Scientist: How does an antibody grip a site where acidic and basic side chains crowd around small hydrophobic patches and exposed backbone? The target is UPF0235 protein RAS1_40680, from Planctomycetota.

Its sequence is: MTLDCLQLTESPAGVEFQIKVVPGASRDRVAGVLGTALKIAVSAPPEAGKANAAIIELLAARLAVRRKDVEIVSGHTQARKRIRVAGVSAVEVRQRLRQSDG

The starting antibody Fv is: VH: QVQLVESGGGLVKPGGSLRLSCVSSGFTLSRYAMSWVRQAPGGGLEWVANIFPSEGKIYYVDSVKGRFTSSRDNTKNSLFLQLNSLRAEDTGIYYCTRQTFRDFNWGQGTLVTVSS VL: DVVLTQSPLSLPVILGQPASISCRSSQSLQRSDGDTSLNWFQQRPGQSPRRLIYKASDRDSGVPERFSGSGSGTDFTLEISRVEAEDVGIYYCMQDLKNLNTFGQGTKVEIK

In silico complex, binder last:
Amino acid sequence: MTLDCLQLTESPAGVEFQIKVVPGASRDRVAGVLGTALKIAVSAPPEAGKANAAIIELLAARLAVRRKDVEIVSGHTQARKRIRVAGVSAVEVRQRLRQSDG
Amino acid sequence: QVQLVESGGGLVKPGGSLRLSCVSSGFTLSRYAMSWVRQAPGGGLEWVANIFPSEGKIYYVDSVKGRFTSSRDNTKNSLFLQLNSLRAEDTGIYYCTRQTFRDFNWGQGTLVTVSS
Amino acid sequence: DVVLTQSPLSLPVILGQPASISCRSSQSLQRSDGDTSLNWFQQRPGQSPRRLIYKASDRDSGVPERFSGSGSGTDFTLEISRVEAEDVGIYYCMQDLKNLNTFGQGTKVEIK
Repeated sequence: MTLDCLQLTESPAGVEFQIKVVPGASRDRVAGVLGTALKIAVSAPPEAGKANAAIIELLAARLAVRRKDVEIVSGHTQARKRIRVAGVSAVEVRQRLRQSDG
Repeated sequence: QVQLVESGGGLVKPGGSLRLSCVSSGFTLSRYAMSWVRQAPGGGLEWVANIFPSEGKIYYVDSVKGRFTSSRDNTKNSLFLQLNSLRAEDTGIYYCTRQTFRDFNWGQGTLVTVSS
Repeated sequence: DVVLTQSPLSLPVILGQPASISCRSSQSLQRSDGDTSLNWFQQRPGQSPRRLIYKASDRDSGVPERFSGSGSGTDFTLEISRVEAEDVGIYYCMQDLKNLNTFGQGTKVEIK
């Protein structure tokens, strides 16, 4: 999985990045990069609150942080969302996203 | 629980040096942005440095560039601020802080006095 | 450089009455695809500062409901609905939009 185009921004409050949510997946997963955004496949529609909960759960597990350390900054009802994560560096985010789901 | 404890302040003559330490506990130091903030006599607060987790990503206020250097030692859970070429206007209480989007933690501060 | 200007710098207050502090930023603190990077801090005499408000209007944990923040763009307000004796101290706005944070000058709140 090539993550070189994924744009990660470190701020005082955490690491920020955009995601693009793709519906209709059989399971929730990280699905690569689309432009500068992380592509995330979910079974729920991207506009639904269930999709947001699934995204937070997936990213918290994948990045080894607590759910409360992941927030959706904007795009709560849209397929394109901005995420902020506390308790990881940008280097660590990129490393953990490269690892297989196992 | 998050704790931050500063030390290393003292009285020093202009042109002198000090090294401040901030010992941390309750979190993994290497994963958080950390900061130094100082408070002048009379109350004004000034951000001195932001130290991001990315290697070499450190931002200083212009008045201290070239004189102050911050570093971290993750094996000792410690953040450091080397104060060189000290001036009277550097006098103040120096705080170590940790910020996330949910939390903001301060130490108790360590006093630096620069006087002839 | 983001400059924050507080008004007033000294605020005598009456117990039980409302109080209001303004903060004006030289630049917008609101990103089109993000949140608002304006924070309020309280420093009681002899203590380290404590955050009261983040994202312009969100109360930090343990902050009494009498404190509220409002505003957007460049103009922000901290309100204390009913001043209590423990509210004496210095209040600072702070921006965390850029890679280096900045504070306002502070507003000293004291009982009349």

Colleague: All structures and binding outcomes here are computed, not measured. Numbering runs sequentially along each chain, and each design is compared with the incumbent, the best so far.

Scientist: What happens with heavy-chain Asp103 to Tyr and light-chain Ser32 to Trp?

Colleague: The design scores about level with the start, which stays the incumbent. Neither old residue has a lasting contact, and the new rings only graze the target, Tyr103 at Arg66, Lys68 and Asp69, and Trp32 at Gln18.

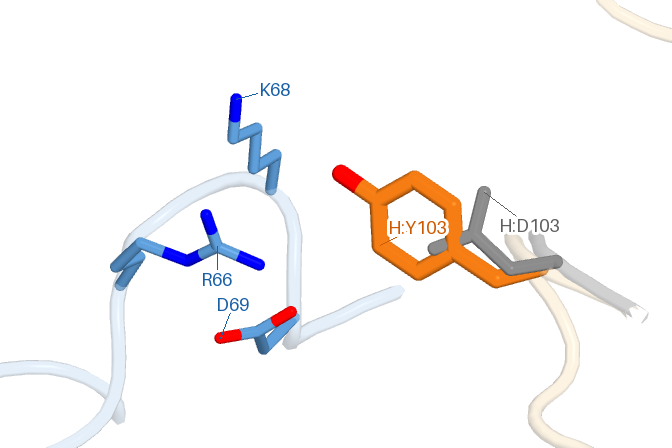
Heavy-chain Asp103 (gray) to Tyr (orange), with target Arg66, Lys68 and Asp69 (blue). The close-ups each come from a single predicted structure, whose polar contacts are dashed; some don't hold up in repeat predictions, and the text doesn't count them.

Scientist: And heavy-chain Asp103 to Phe with light-chain Gly34 to Asp?

Colleague: That scores above the start and becomes the incumbent. Gly34 only brushes target Val73 and Ser74, whereas Asp34 rests against target His76 and hydrogen-bonds to it, although light-chain Asp33 loses its bonds to target Ser74 and Arg82. Phe103 finds no steady partner, but either swap could be responsible.

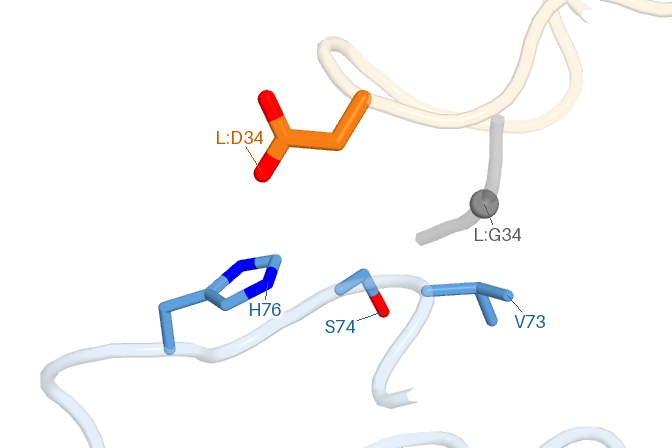
Light-chain Gly34 to Asp, with target Val73, Ser74 and His76, the old binder overlaid on the new pose.

Scientist: What about heavy-chain Ala33 to Val and Phe52 to Met, with light-chain Ser32 to Gly?

Colleague: It scores far below the incumbent. Val33 sits closer against target Pro12, but Met52 gives up the ring's broad contact with target Glu10, Ser11 and Pro12. Gly32 also loses serine's hydrogen bond to the target's Val73 backbone. Both losses plausibly matter.

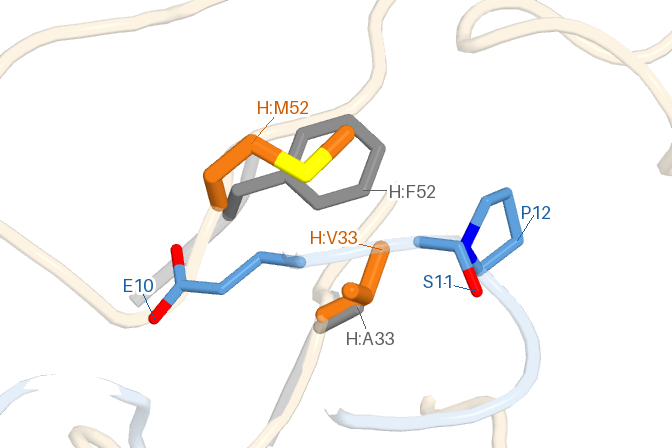
Heavy-chain Phe52 to Met and Ala33 to Val, with target Glu10, Ser11 and Pro12.

Scientist: Heavy-chain Phe52 to Asn, with light-chain Arg31 to Asp and Asp34 to His?

Colleague: Far inferior by the score, and no reliable pose emerges, so the new contacts are unknown. Arg31 forms a salt bridge with target Glu16, which an aspartate would probably repel. The Phe52 ring is gone too.

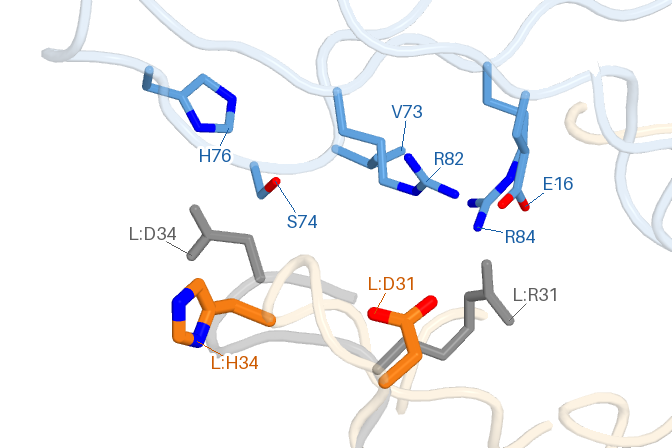
Light-chain Asp34 to His and Arg31 to Asp, overlaid on the earlier pose, with target Glu16 and His76.

Scientist: Heavy-chain Arg31 to Gly and Ala33 to Val, plus light-chain Ser32 to Trp?

Colleague: This scores above the incumbent, and all three swaps carry forward. Gly31 trades a salt bridge with target Glu92 for a backbone-to-backbone hydrogen bond with target Val88, perhaps because glycine lets the loop approach. Val33 settles against target Pro12. Trp32 replaces serine's hydrogen bond with broad contact across target Glu16, Val73, Ser74 and Arg82. Val33 and Trp32 both appear in earlier designs that bring no gain, so context seems important.

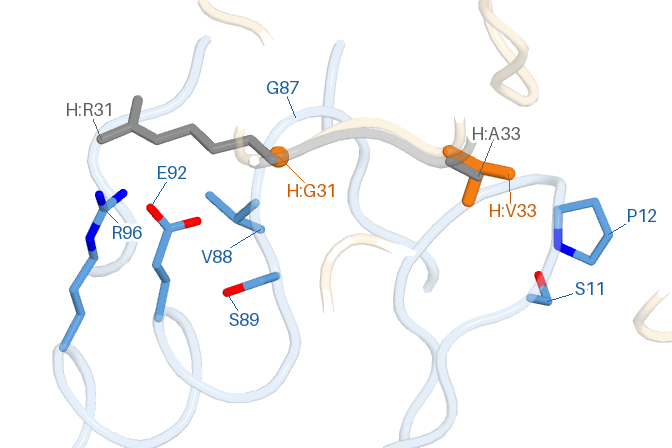
Heavy-chain Arg31 to Gly and Ala33 to Val, with target Pro12, Val88 and Glu92.

Scientist: How about heavy-chain Val33 to Asn, with light-chain Asp34 to Val and Asp35 to Met?

Colleague: The score falls far below the incumbent's. Asn33 adds a hydrogen bond to the target's Pro12 backbone, but Val34 loses target His76, and Met35 forfeits the salt bridge to target Arg84. Neither hydrophobic replacement makes close contact, which probably leaves those losses uncompensated.

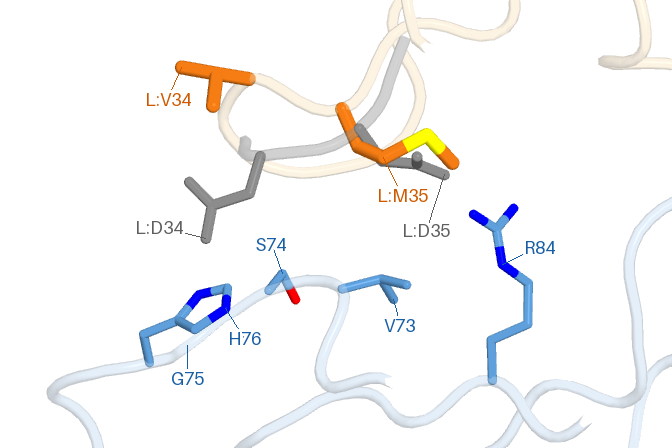
Light-chain Asp35 to Met and Asp34 to Val, with target Val73, His76 and Arg84.

Scientist: Heavy-chain Phe103 to Tyr, with light-chain Asp33 to Glu and Asp35 to Ser?

Colleague: Superior by the score, so this is the new incumbent. Tyr103, with its added hydroxyl, hydrogen-bonds to target Arg66 and Asp69. The longer Glu33 lies against target Ser74, which aspartate only skims, and bonds to the target's Gly75 backbone. Ser35 holds target Arg84 by a hydrogen bond instead of a salt bridge. Light-chain Asp34 also pairs its backbone with that of target Val73, and heavy-chain Ser30 bonds to target Glu92. No single swap can take the credit.

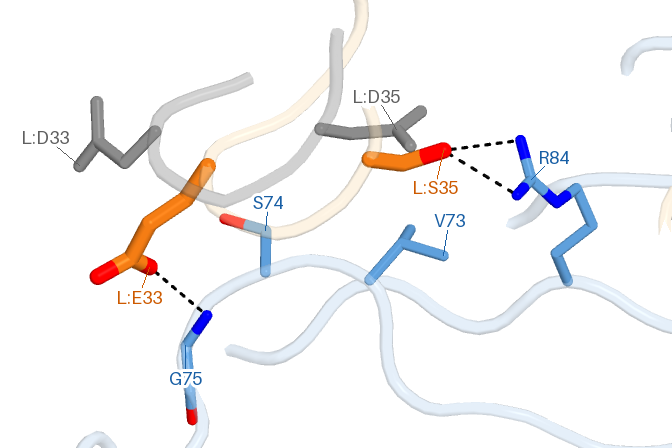
Light-chain Asp35 to Ser and Asp33 to Glu, with target Ser74, Gly75 and Arg84.

Scientist: What of heavy-chain Arg102 to Lys, with light-chain Arg31 to Asn and Asp34 to Met?

Colleague: It scores below the incumbent. Asn31 loses the salt bridge to target Glu16, Met34 touches target His76 without hydrogen-bonding to it, and Lys102 loosens contact with target Lys68. The missing polar pairs are a likely cost.

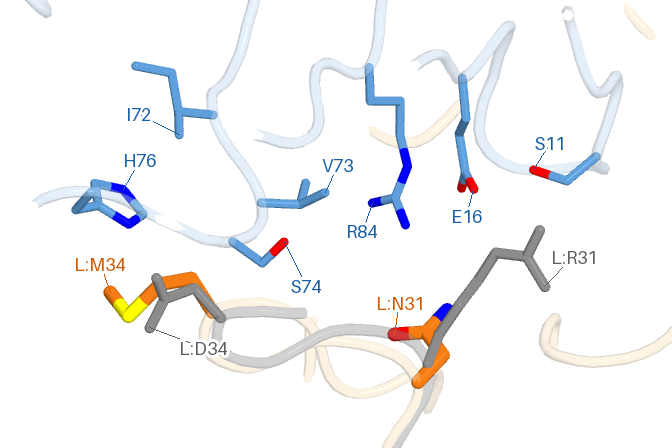
Light-chain Asp34 to Met and Arg31 to Asn, with target Glu16, Val73 and His76.

Scientist: Heavy-chain Arg102 to Glu, with light-chain Trp32 to Phe and Asp34 to Met?

Colleague: That design is far inferior by the score. Glu102 turns a like-charge encounter with target Lys68 into a salt bridge, but Phe32 cannot hydrogen-bond to target Glu16, and Met34 loses the bonds to target Val73 and His76. The pose shifts, and heavy-chain bonds to target Glu10 and Glu92 disappear. One new charge pair apparently cannot offset this.

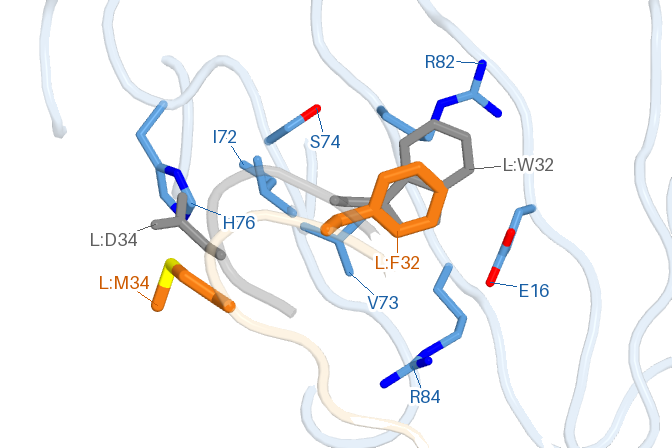
Light-chain Trp32 to Phe and Asp34 to Met, with target Glu16, Val73 and His76.

Scientist: And heavy-chain Ser30 to Thr and Ser54 to Thr, with light-chain Ser35 to Pro?

Colleague: Together they score below the incumbent. Thr54 preserves the hydrogen bonds to target Glu10, but Thr30 loses the one to target Glu92. Pro35 still touches target Val73 yet has no hydroxyl for target Arg84, so those two swaps look the likelier causes.

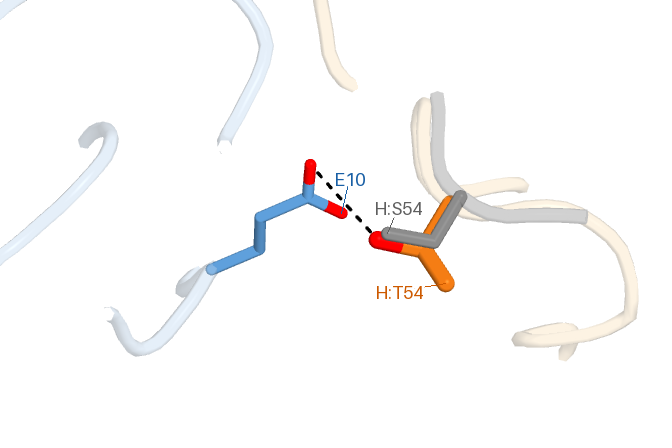
Heavy-chain Ser54 to Thr, with target Glu10.

Scientist: Heavy-chain Phe101 to Tyr, with light-chain Trp32 to Tyr and Glu33 to Val?

Colleague: This scores far below the incumbent. Phe101, in CDR-H3, nestles among target Ala13, Asp69, Glu71, Arg84, Val85 and Ala86, with a backbone bond to that Ala13. Tyr101 loses the bond and much of the enclosure, suggesting that its hydroxyl fits poorly. Tyr32 largely reproduces tryptophan's contacts, while Val33 drops the bond to target Gly75.

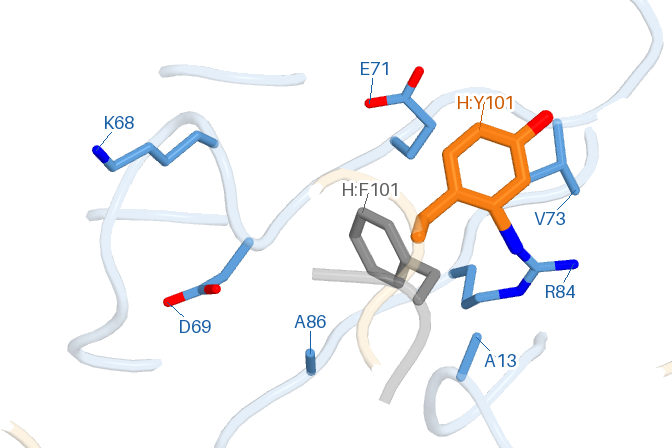
Heavy-chain Phe101 to Tyr, with target Ala13, Glu71, Arg84 and Ala86.

Scientist: What comes of heavy-chain Gly31 to Arg and Phe101 to Trp, with light-chain Trp32 to Ser?

Colleague: By the score it is far inferior, and its placement is uncertain. Arg31 and Ser32 are both tolerated in the starting design, so suspicion falls on Trp101, which may be too bulky for phenylalanine's niche.

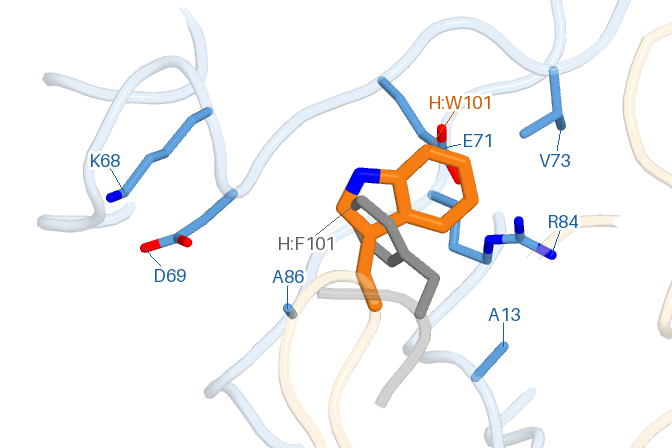
Heavy-chain Phe101 to Trp, overlaid on the earlier pose, with target Ala13, Arg84 and Ala86.

Scientist: Heavy-chain Gly31 to Ile and Tyr103 to Pro?

Colleague: The pair scores far below the incumbent, with no dependable pose to interpret. Branched isoleucine might obstruct the backbone bond to target Val88, and proline might distort CDR-H3.

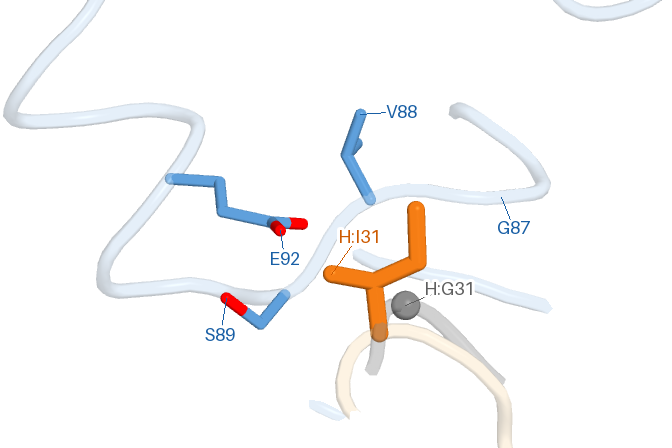
Heavy-chain Gly31 to Ile, overlaid on the earlier pose, with target Gly87, Val88 and Glu92.

Scientist: How do heavy-chain Asn50, Thr100 and Tyr103 fare when each goes to Ser?

Colleague: The scores roughly tie, and the incumbent stays. Ser50 loses a faint touch on target Pro12, Ser100 eases off target Ala86, and Ser103 abandons the bonds to target Arg66 and Asp69. Those bonds may be dispensable, or offset by new contacts such as heavy-chain Phe101 against target Val70.

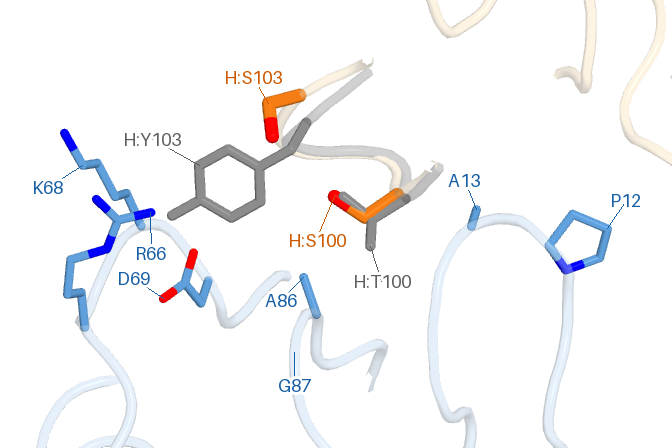
Heavy-chain Thr100 to Ser and Tyr103 to Ser, with target Arg66, Asp69 and Ala86.

Scientist: Light-chain Asp34 to Ser and Asn99 to Tyr?

Colleague: The score is essentially unchanged, so neither swap is kept. Ser34 loses target His76 but retains the backbone pairing with target Val73, suggesting that the histidine bond is optional here. Tyr99, like asparagine, only skims target Glu10 and Pro12.

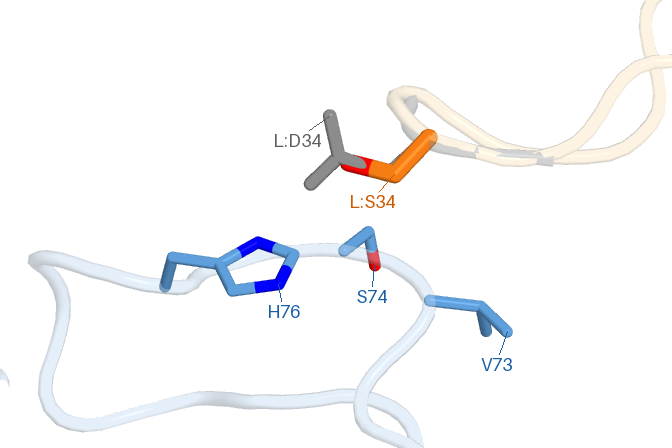
Light-chain Asp34 to Ser, with target Val73, Ser74 and His76.

Scientist: What about heavy-chain Arg102 to Lys with light-chain Ser35 to Arg?

Colleague: It is inferior by the score. Lys102 keeps arginine's contact with target Lys68, but Arg35 loses both target Val73 and Arg84. A long cation probably sits badly beside that target arginine.

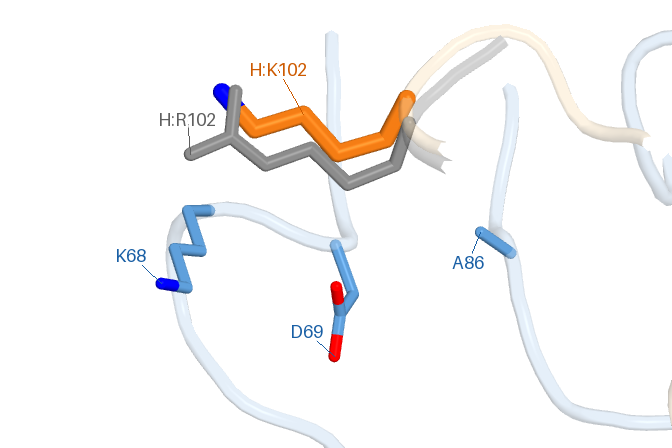
Heavy-chain Arg102 to Lys, with target Lys68, Asp69 and Ala86.

Scientist: Heavy-chain Ser54 to Lys and Gln99 to Ile?

Colleague: That scores below the incumbent. Despite its complementary charge, Lys54 loses serine's hydrogen bonds to target Glu10 and merely brushes target Val91, so a short hydroxyl side chain seems the better fit. Ile99 also has less contact than glutamine with target Pro12.

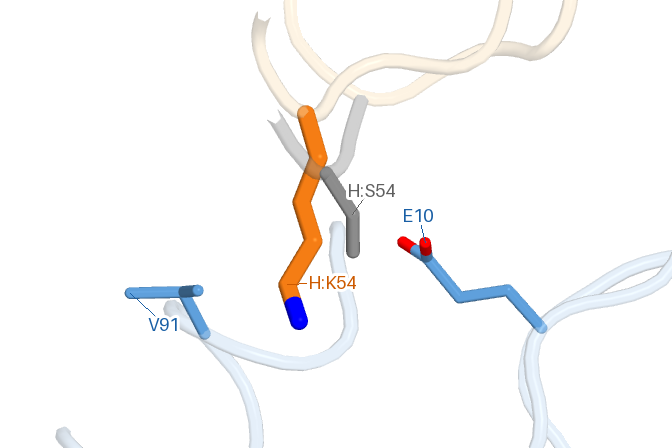
Heavy-chain Ser54 to Lys, with target Glu10 and Val91.

Scientist: And heavy-chain Gly31 to Gln and Ser54 to Lys, with light-chain Trp32 to Gln?

Colleague: The design scores far below the incumbent and has no trustworthy pose. It replaces residues that bond to target Val88, Glu10 and Glu16 all at once, which may unsettle the whole interface.

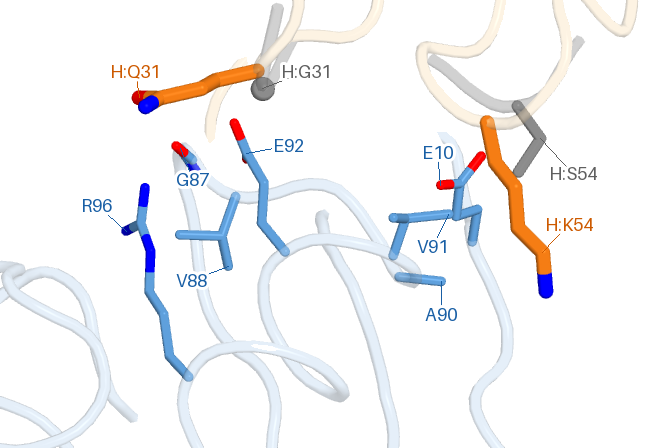
Heavy-chain Gly31 to Gln and Ser54 to Lys, overlaid on the earlier pose, with target Glu10 and Val88.

Scientist: Which design is best overall?

Colleague: The one carrying heavy-chain Gly31, Val33 and Tyr103 with light-chain Trp32, Glu33, Asp34 and Ser35. It scores far above the start, and its interface is predicted with confidence.

Its sequence is: VH: QVQLVESGGGLVKPGGSLRLSCVSSGFTLSGYVMSWVRQAPGGGLEWVANIFPSEGKIYYVDSVKGRFTSSRDNTKNSLFLQLNSLRAEDTGIYYCTRQTFRYFNWGQGTLVTVSS VL: DVVLTQSPLSLPVILGQPASISCRSSQSLQRWEDSTSLNWFQQRPGQSPRRLIYKASDRDSGVPERFSGSGSGTDFTLEISRVEAEDVGIYYCMQDLKNLNTFGQGTKVEIK

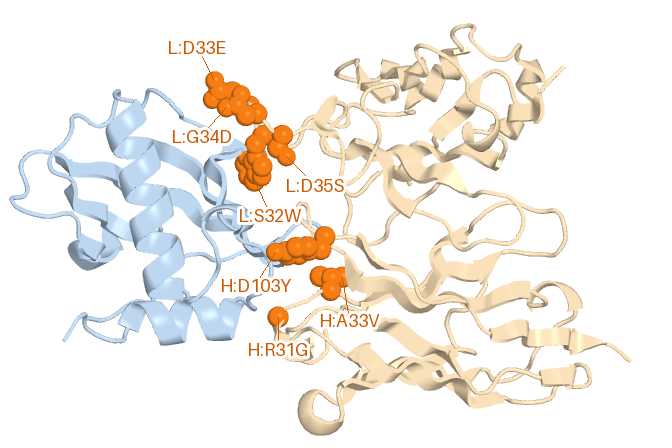
The final complex, target pale blue and binder pale orange, with side chains that differ from the start as orange spheres.

Scientist: So what does this target want from a binder?

Colleague: The swaps come in groups, so each preference is an inference. On the heavy chain, the predictions favor Phe101 in the niche by target Ala13 and Ala86, Phe52 across target Glu10 to Pro12, a small hydroxyl side chain at 54 for target Glu10, and Gly31 against the target's Val88 backbone.

On the light chain, they favor Arg31 and Trp32 around target Glu16, Glu33 reaching target Gly75, and short polar residues at 34 and 35 beside target Val73 and Arg84.

They disfavor larger rings at heavy-chain 101, removing the ring at heavy-chain 52, losing the positive charge at light-chain 31, hydrophobic residues at light-chain 33 to 35, and long cations at heavy-chain 54 or light-chain 35. Close fit and backbone hydrogen bonds appear to count for more than an extra salt bridge.